User: A leucine in a target loop lies against two helices of this 94-residue minibinder. The target is a polyketide cyclase/dehydrase/lipid transport protein from Sedimentibacter.

Target: MSVIKKSIVIDRPAEKVYKLGTDPTKWHEWYVGLSKPEEMLGNGETGTKMTLKYKILGVDLPISCEIVENTEKGDCYVWKGIIKGAINSTQIWTYVPEEESTEVMIDIEYEVPGNILGKLADILVVEKIQDSAMEETLKQLKAICEA

Starting binder: SFDFDFDFDLDDSDYKYIDIVKFLKKVVYDYLNNGKYDSIEDAVKVAKDYMKKNGISDKLTDIIEDIIRENLEQNDDANDHTYKQLFLLLKLLN

Modelled complex:
């Protein structure tokens, strides 16, 4: 099991960052490797289910996502998703208001079955690639929000 | 953009890996869009020969060869993120 914890400050109000960041129809515009939803039951609220593809090293990996939390909690917005399939993952995204800015924090736990990637049995290499992908993902979210 | 944004200093080996990744991207693009190669295996052989010529180990060449073959079989232009990931693979394992 591998863990990614990262944060970024986006110079836009949290309500706007959260609205864009939790819209599954927009994820392919900024989330590195993630496709448009192929089937979606729901509109992004808690209980929404969908299938997607996640691209790593040019290879499409089929996954499903269930949104298990998408709500305001105290002074923050929280999104939680359960991803299953070729990659199993639990993701928590927290959107913390800071005046006219937002701190976006991610806490991602994931595992990749070695037999799915075949020749890439090196867990540490996959961890480095995924760490880089998520850092870039946060930078792309920042860029699209601030555009 | 195909140009990588890096948070770290690049050494001489990194520029070699960038050149290799650019060549691999061109092989994939030429097969999919320009009809340059008669088969996937012809394109894969070109990619393989280039990597070996440029000092990539047999083990890593085999791994990347399979990745390239999969991209060609999907009939899908790999995006810049895929090639950044290939660069990291070369940097970390070669």
């Amino acid at each position: 099991m591998s863990v990614i914890k990262k944060s970024i400050v986006i110079d836009r109000p949290a309500e706007k960052v959260y609205k864009l960041g939790t819209d599954p129809t927009k994820w392919h515009e900024w989330y590195v490797g993630l496709s448009k939803p192929e089937e979606m039951l729901g509109n992004g609220e808690t209980g929404t289910k969908m299938t997607l593809k996640y691209k790593i090293l040019g290879v499409d990996l089929p996954i499903s996502c269930e949104i298990v939390e998408n709500t305001e909690k105290g002074d923050c917005y929280v999104w939680k998703g359960i991803i299953k399939g070729a990659i199993n993952s639990t993701q928590i995204w927290t959107y913390v208001p800071e005046e006219e800015s937002t701190e976006v924090m991610i806490d991602i736990e994931y595992e990749v079955p070695g037999n799915i990637l075949g020749k890439l049995a090196d867990i540490l290499v996959v961890e480095k690639i995924q760490d880089s992908a998520m850092e870039e993902t946060l930078k792309q979210l920042k860029a699209i929000c601030e555009a | 953009s195909f140009d990588f944004d890096f948070d770290f200093d690049l050494d001489d080996s990194d520029y070699k890996y960038i050149d290799i990744v650019k060549f691999l991207k061109k092989v994939v693009y030429d097969y999919l869009n320009n009809g340059k190669y008669d088969s996937i295996e012809d394109a894969v052989k070109v990619a393989k020969d280039y990597m070996k010529k440029n000092g990539i180990s047999d083990k890593l060449t085999d791994i990347i060869e399979d990745i390239i073959r999969e991209n060609l079989e999907q009939n899908d232009d790999a995006n810049d993120h895929t090639y950044k990931q290939l660069f990291l693979l070369l940097k970390l394992l070669n």

Advisor: That leucine is the target's L57, met by binder helices 3 and 4. Every structure and outcome here comes from prediction, with no assay behind it. Mutated residues are always the binder's, and their contact partners are the target's.

User: The first trial makes V28->M, L88->V and L92->D. V28 is away from the interface in helix 1, while in helix 4, L88 grazes S132 and L92 rests against K128. Would this hurt how the binder sticks?

Advisor: No, it should help, actually, and this becomes the running best. V88 nestles against K128, I129 and S132, and D92 adds a salt bridge to K128. Binder N71 also gains a hydrogen bond to the L57 backbone. Better fit and charge pairing plausibly contribute, though neither is tested alone.

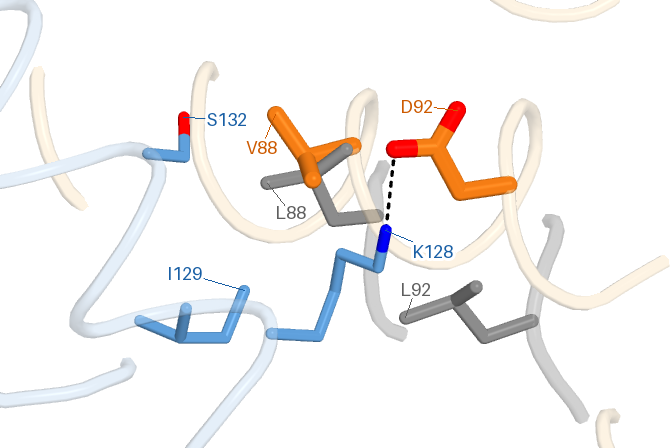
L88->V and L92->D beside target K128, I129 and S132, with old side chains gray, new ones orange and target residues blue. Each close-up shows one of several predicted models, with close polar atoms joined by dashes; some don't hold up in repeat predictions, and the text doesn't count them.

User: Next come T82->Y and L89->M in helix 4. T82 touches L57 and hydrogen-bonds to the G58 backbone, and L89 contacts L57, V125 and I129. Would you keep this variant or drop it?

Advisor: Drop it; predicted binding suffers greatly. Y82 stays against the loop but loses the hydrogen bond, and M89 no longer meets L57. Either change could loosen the hold on that loop.

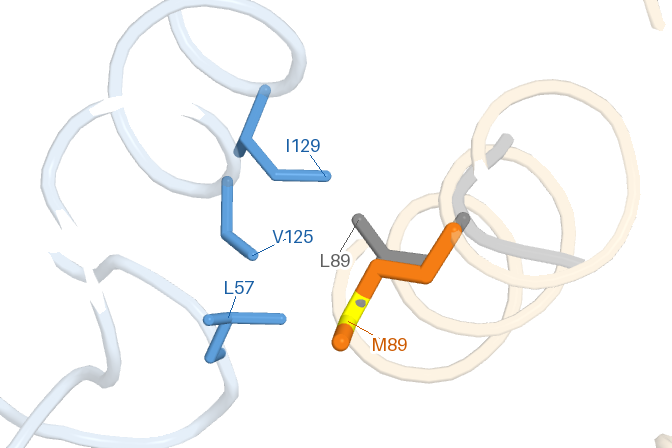
L89->M with target L57, V125 and I129.

User: How do D7->R and Q85->L alter recognition? D7, in a loop, brushes K139. Q85, in helix 4, hydrogen-bonds to the L57 backbone and touches I129.

Advisor: Predicted recognition worsens sharply, and the binder has no reliable placement. Leucine cannot supply that hydrogen bond, and arginine may repel K139, but these are inferences from chemistry alone.

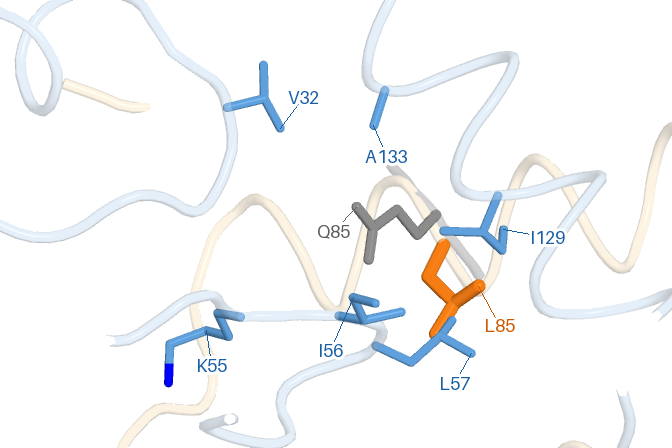
Q85->L, overlaid on the earlier pose, near target I56, L57 and I129.

User: Do N79->Y, Q85->N and L89->Y sacrifice binding strength? Loop residue N79 skims K55, Q85 bonds to L57, and L89 sits among L57, V125 and I129.

Advisor: Yes, much predicted strength is sacrificed, and the pose is uncertain. Asparagine keeps the amide but may be too short to reach the backbone. The tyrosines could also be responsible.

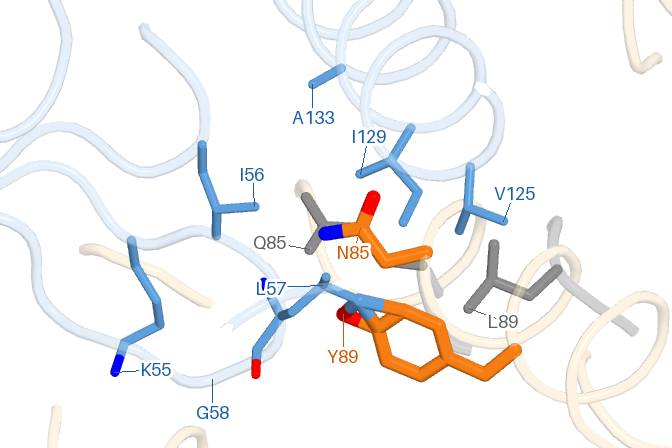
Q85->N and L89->Y with target L57, V125 and I129.

User: Would N79->F, K84->I and Q85->E hurt? N79 is lightly against K55, K84 in helix 4 forms a salt bridge with E136, and Q85 bonds to L57.

Advisor: Yes, they're predicted to hurt badly, leaving no dependable pose. Glutamate has glutamine's length but lacks its hydrogen-bond donor, and isoleucine cannot pair with E136.

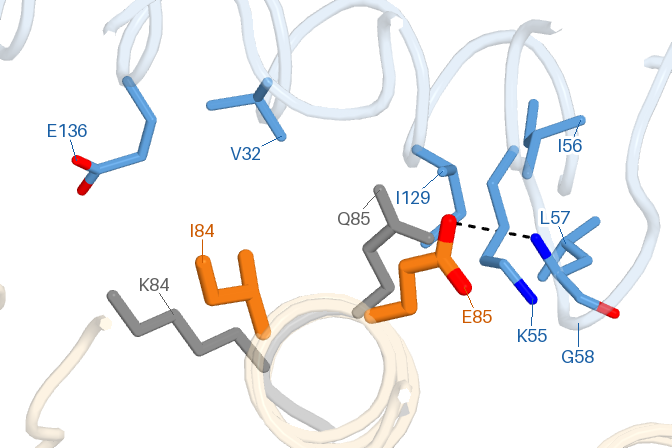
Q85->E and K84->I with target L57, I129 and E136.

User: Keep or drop Q74->M, Q85->L and L89->Y? Q74, in helix 3, hydrogen-bonds to the backbone at G58 and D60, while Q85 and L89 both meet L57 and I129.

Advisor: Drop them; expected binding falls steeply, and the complex is unresolved. Replacing both glutamines with nonpolar side chains probably leaves the loop's backbone short of partners.

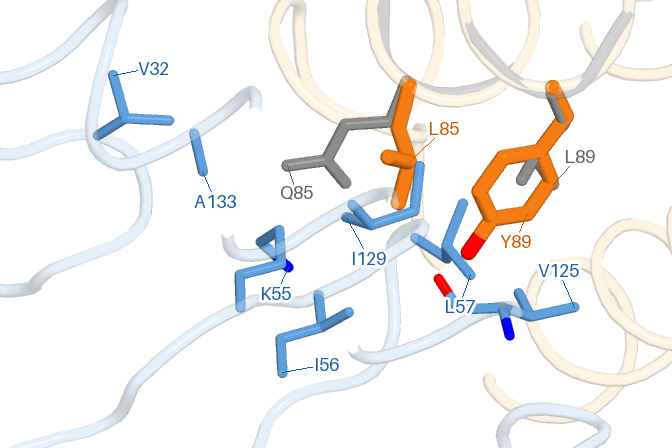
Q85->L and L89->Y, overlaid on the earlier pose, near target L57, V125 and I129.

User: How do N71->Q, Q74->D and D92->L affect recognition? N71, in helix 3, bonds to the L57 backbone, Q74 to G58 and D60, and D92 pairs with K128.

Advisor: Modelled recognition is far worse, with no trustworthy pose. Backbone hydrogen bonds need precise reach, which lengthening one side chain and shortening another may spoil. Aspartate could also repel D60, and leucine forfeits the salt bridge.

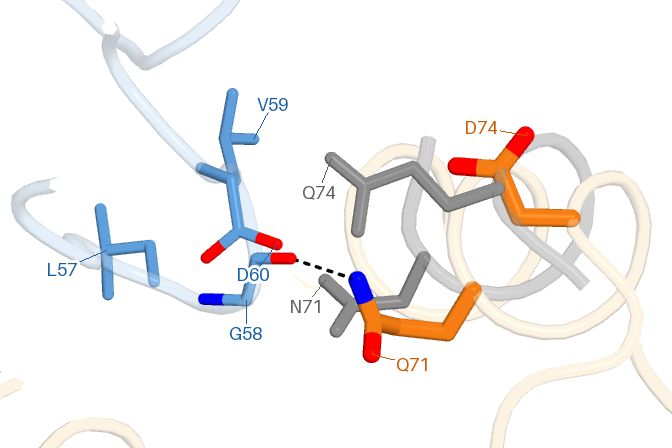
N71->Q and Q74->D beside target L57, G58, V59 and D60.

User: Do I20->V and H81->Q cost any strength? I20, in helix 1, makes no lasting contact, and H81, in helix 4, leans on V32.

Advisor: No, predicted strength improves, making this the running best. Q81 keeps V32 and adds hydrogen bonds to the backbones of G33 and K55. Its flexible amide is the likelier cause, although V20, still away from the target, could act through the fold.

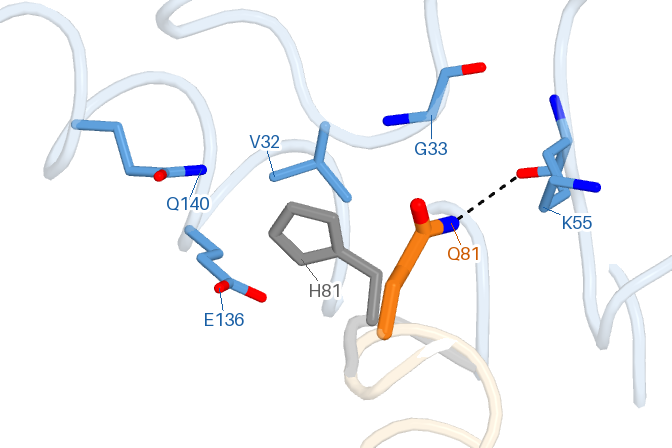
H81->Q with target V32, G33 and K55.

User: Would K84->E, L89->I and D92->A hurt? K84 pairs with E136, L89 touches V125 and I129, and D92 pairs with K128.

Advisor: Yes, they're predicted to hurt, so the running best stands. I89 keeps those hydrophobic contacts, but E84 disengages and A92 touches K128 without a charge. The lost salt bridges are a reasonable explanation.

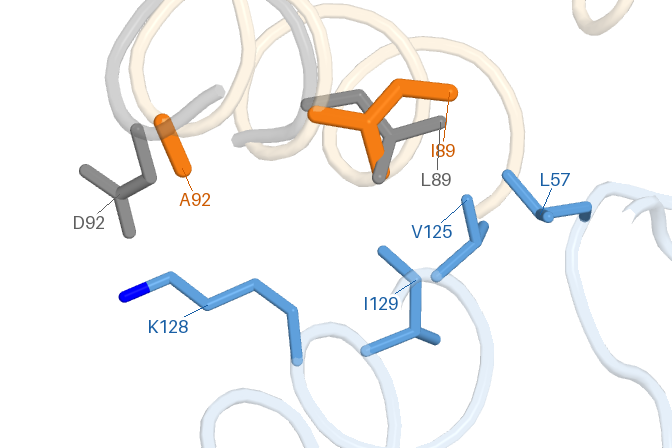
L89->I and D92->A with target L57, V125, K128 and I129.

User: Would you keep E70->N, N79->Q and L86->E? E70, in helix 3, lies against V59 and K119. N79 grazes K55, and L86, in helix 4, just reaches L57.

Advisor: Drop them; computed binding suffers heavily, and the binder's position is doubtful. Putting a charge beside hydrophobic L57 may be costly, and the shorter N70 may cover V59 poorly.

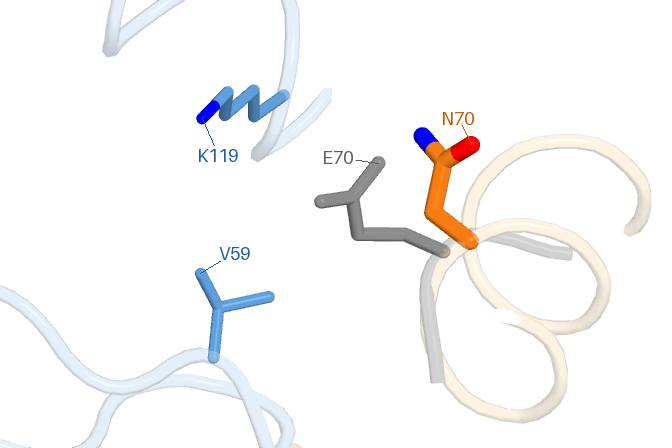
E70->N, overlaid on the earlier pose, beside target V59 and K119.

User: What do E70->V, T82->R and D92->S do to recognition? E70 touches V59 and K119, T82 bonds to G58, and D92 pairs with K128.

Advisor: Predicted recognition worsens. V70 keeps V59 but loses K119, R82 lacks the G58 hydrogen bond, and S92 only skims K128. Binder Q81 loses its backbone bonds too, so the damage may be spread out.

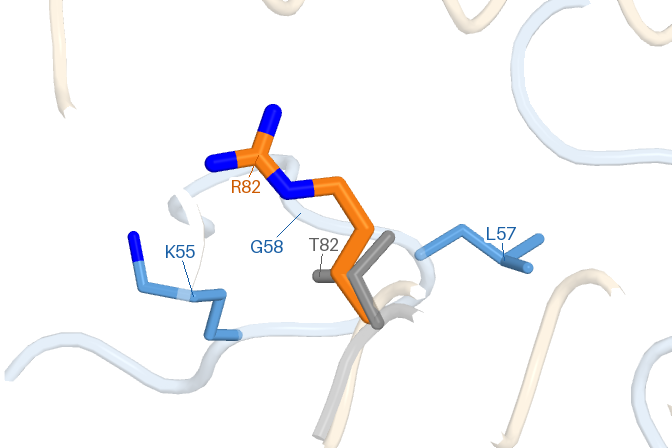
T82->R beside target K55, L57 and G58.

User: Do F8->Y, V88->I and L89->Q sacrifice strength? F8 is in a loop clear of the target. V88 meets K128, I129 and S132, and L89 meets V125 and I129.

Advisor: Yes, the predicted loss is large. Y8 stays clear, and I88 retains only I129. Q89 bonds to the L120 backbone and touches A121 and V125, but leaves I129. The new bond apparently cannot make up for poorer hydrophobic fit.

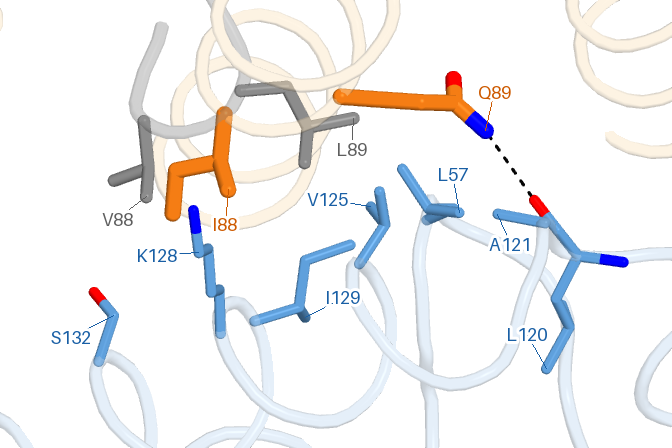
L89->Q and V88->I with target L120, V125, K128, I129 and S132.

User: Would K59->R, E70->L and N79->D hurt? The binder's K59, in helix 3, has no stable partner. E70 touches the target's V59 and K119, and N79 grazes K55.

Advisor: No, they should help, and this is now the running best. R59 forms a salt bridge with D122, while D79 still only grazes K55. L70 keeps both neighbours, and leucine may suit V59 and the lysine's hydrocarbon stem while reaching farther than valine or asparagine. The credit cannot be divided.

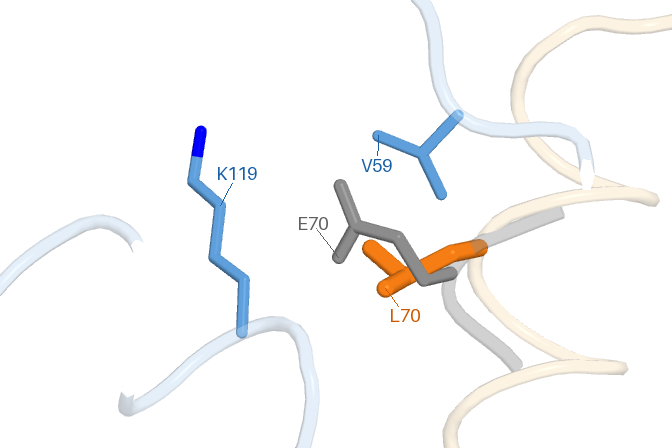
E70->L with target V59 and K119.

User: Keep or drop N71->R, Q85->F and L89->F? N71 and Q85 hydrogen-bond to the L57 backbone, and L89 touches its side chain, plus V125 and I129.

Advisor: Drop them; predicted binding collapses, and no convincing pose emerges. The larger side chains probably crowd L57, and phenylalanine cannot replace glutamine's hydrogen bond.

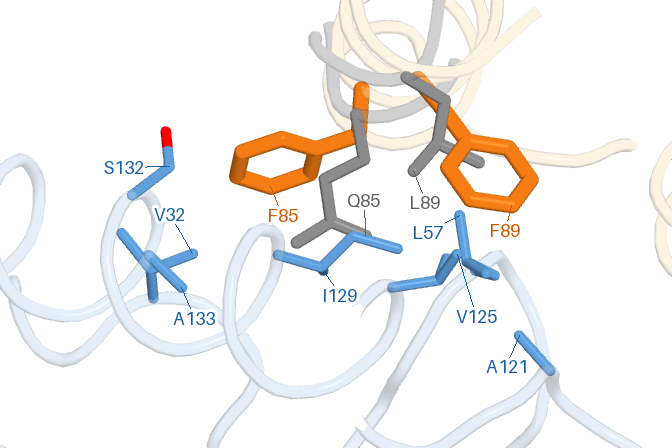
Q85->F and L89->F near target L57, V125 and I129.

User: How do T82->I and V88->F change recognition? T82 touches L57 and bonds to G58, and V88 fits against K128, I129 and S132.

Advisor: Modelled recognition worsens greatly. I82 keeps only L57 and F88 only S132, while binder Q74 loses its G58 bond. Isoleucine is branched like threonine but has no hydroxyl, and the aromatic ring seems too bulky for position 88.

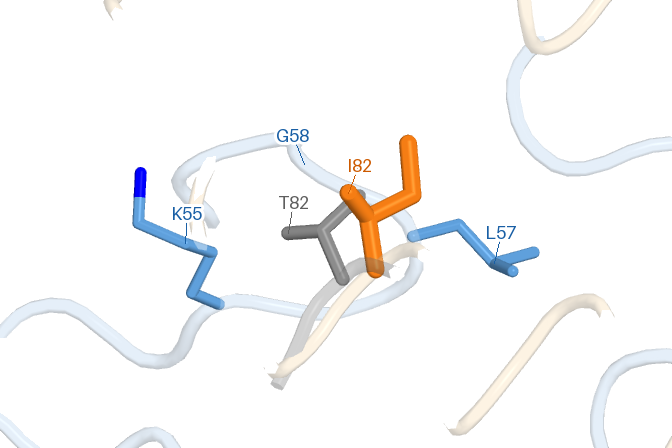
T82->I beside target K55, L57 and G58.

User: Do I67->V, L86->V and L89->Y give up strength? I67, in helix 3, rests on L57, L86 brushes it, and L89 contacts L57, V125 and I129.

Advisor: Yes, predicted strength drops sharply. The valines keep their predecessors' contacts, but Y89 holds only V125, and binder I63 slips off V125. A large, polar-tipped ring probably fits this hydrophobic patch badly.

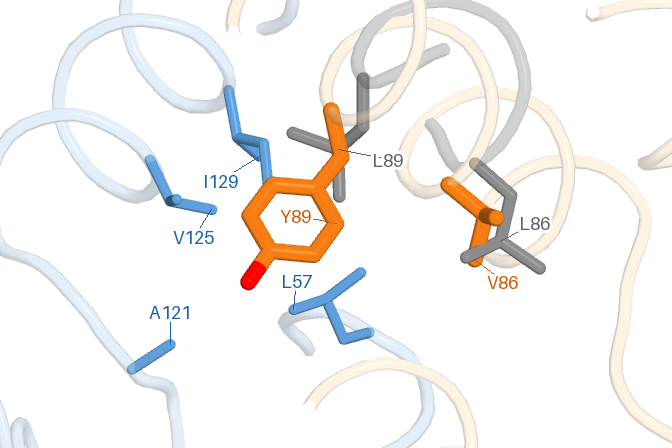
L89->Y and L86->V with target L57, V125 and I129.

User: Which design comes out best, and what does this target want?

Advisor: The best carries I20->V, V28->M, K59->R, E70->L, N79->D, H81->Q, L88->V and L92->D. It is predicted to bind far better than the start, with a confidently modelled interface.

Final binder: SFDFDFDFDLDDSDYKYIDVVKFLKKVMYDYLNNGKYDSIEDAVKVAKDYMKKNGISDRLTDIIEDIIRLNLEQNDDADDQTYKQLFVLLKDLN

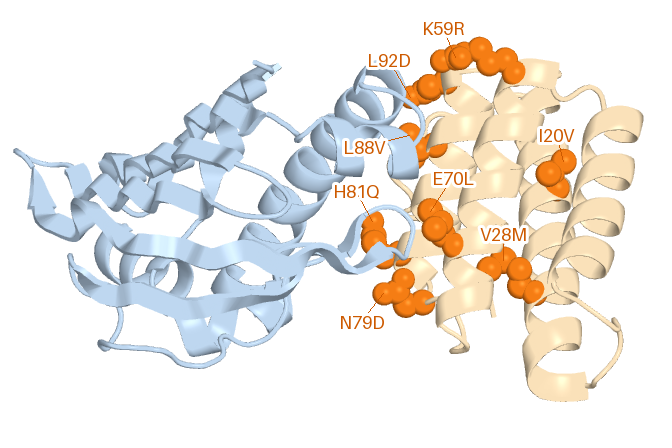
The whole final complex, with the target pale blue, the binder pale orange and side chains that differ from the start as orange spheres.

The predictions favor gripping the target's L57 and G58 backbone with the binder's N71, Q74, T82 and Q85. Every variant replacing Q85 loses a reliable pose, and every replacement of T82 loses its hydrogen bond. Glutamine also looks suitable at 81, beside V32, though its backbone bonds do not persist in the final model.

Around these, the predictions favor aliphatic side chains on the binder: I67 and L89 against L57, L70 against V59, I63 and L93 against V125, and a compact V88 against I129. At the edges they favor opposite charges, with binder D92 facing K128, R59 facing D122 and D7 facing K139.

They argue against removing or resizing the backbone-bonding side chains, adding bulk at 88, or replacing leucine at 89. Since the mutations come in groups, each single-position preference remains an inference.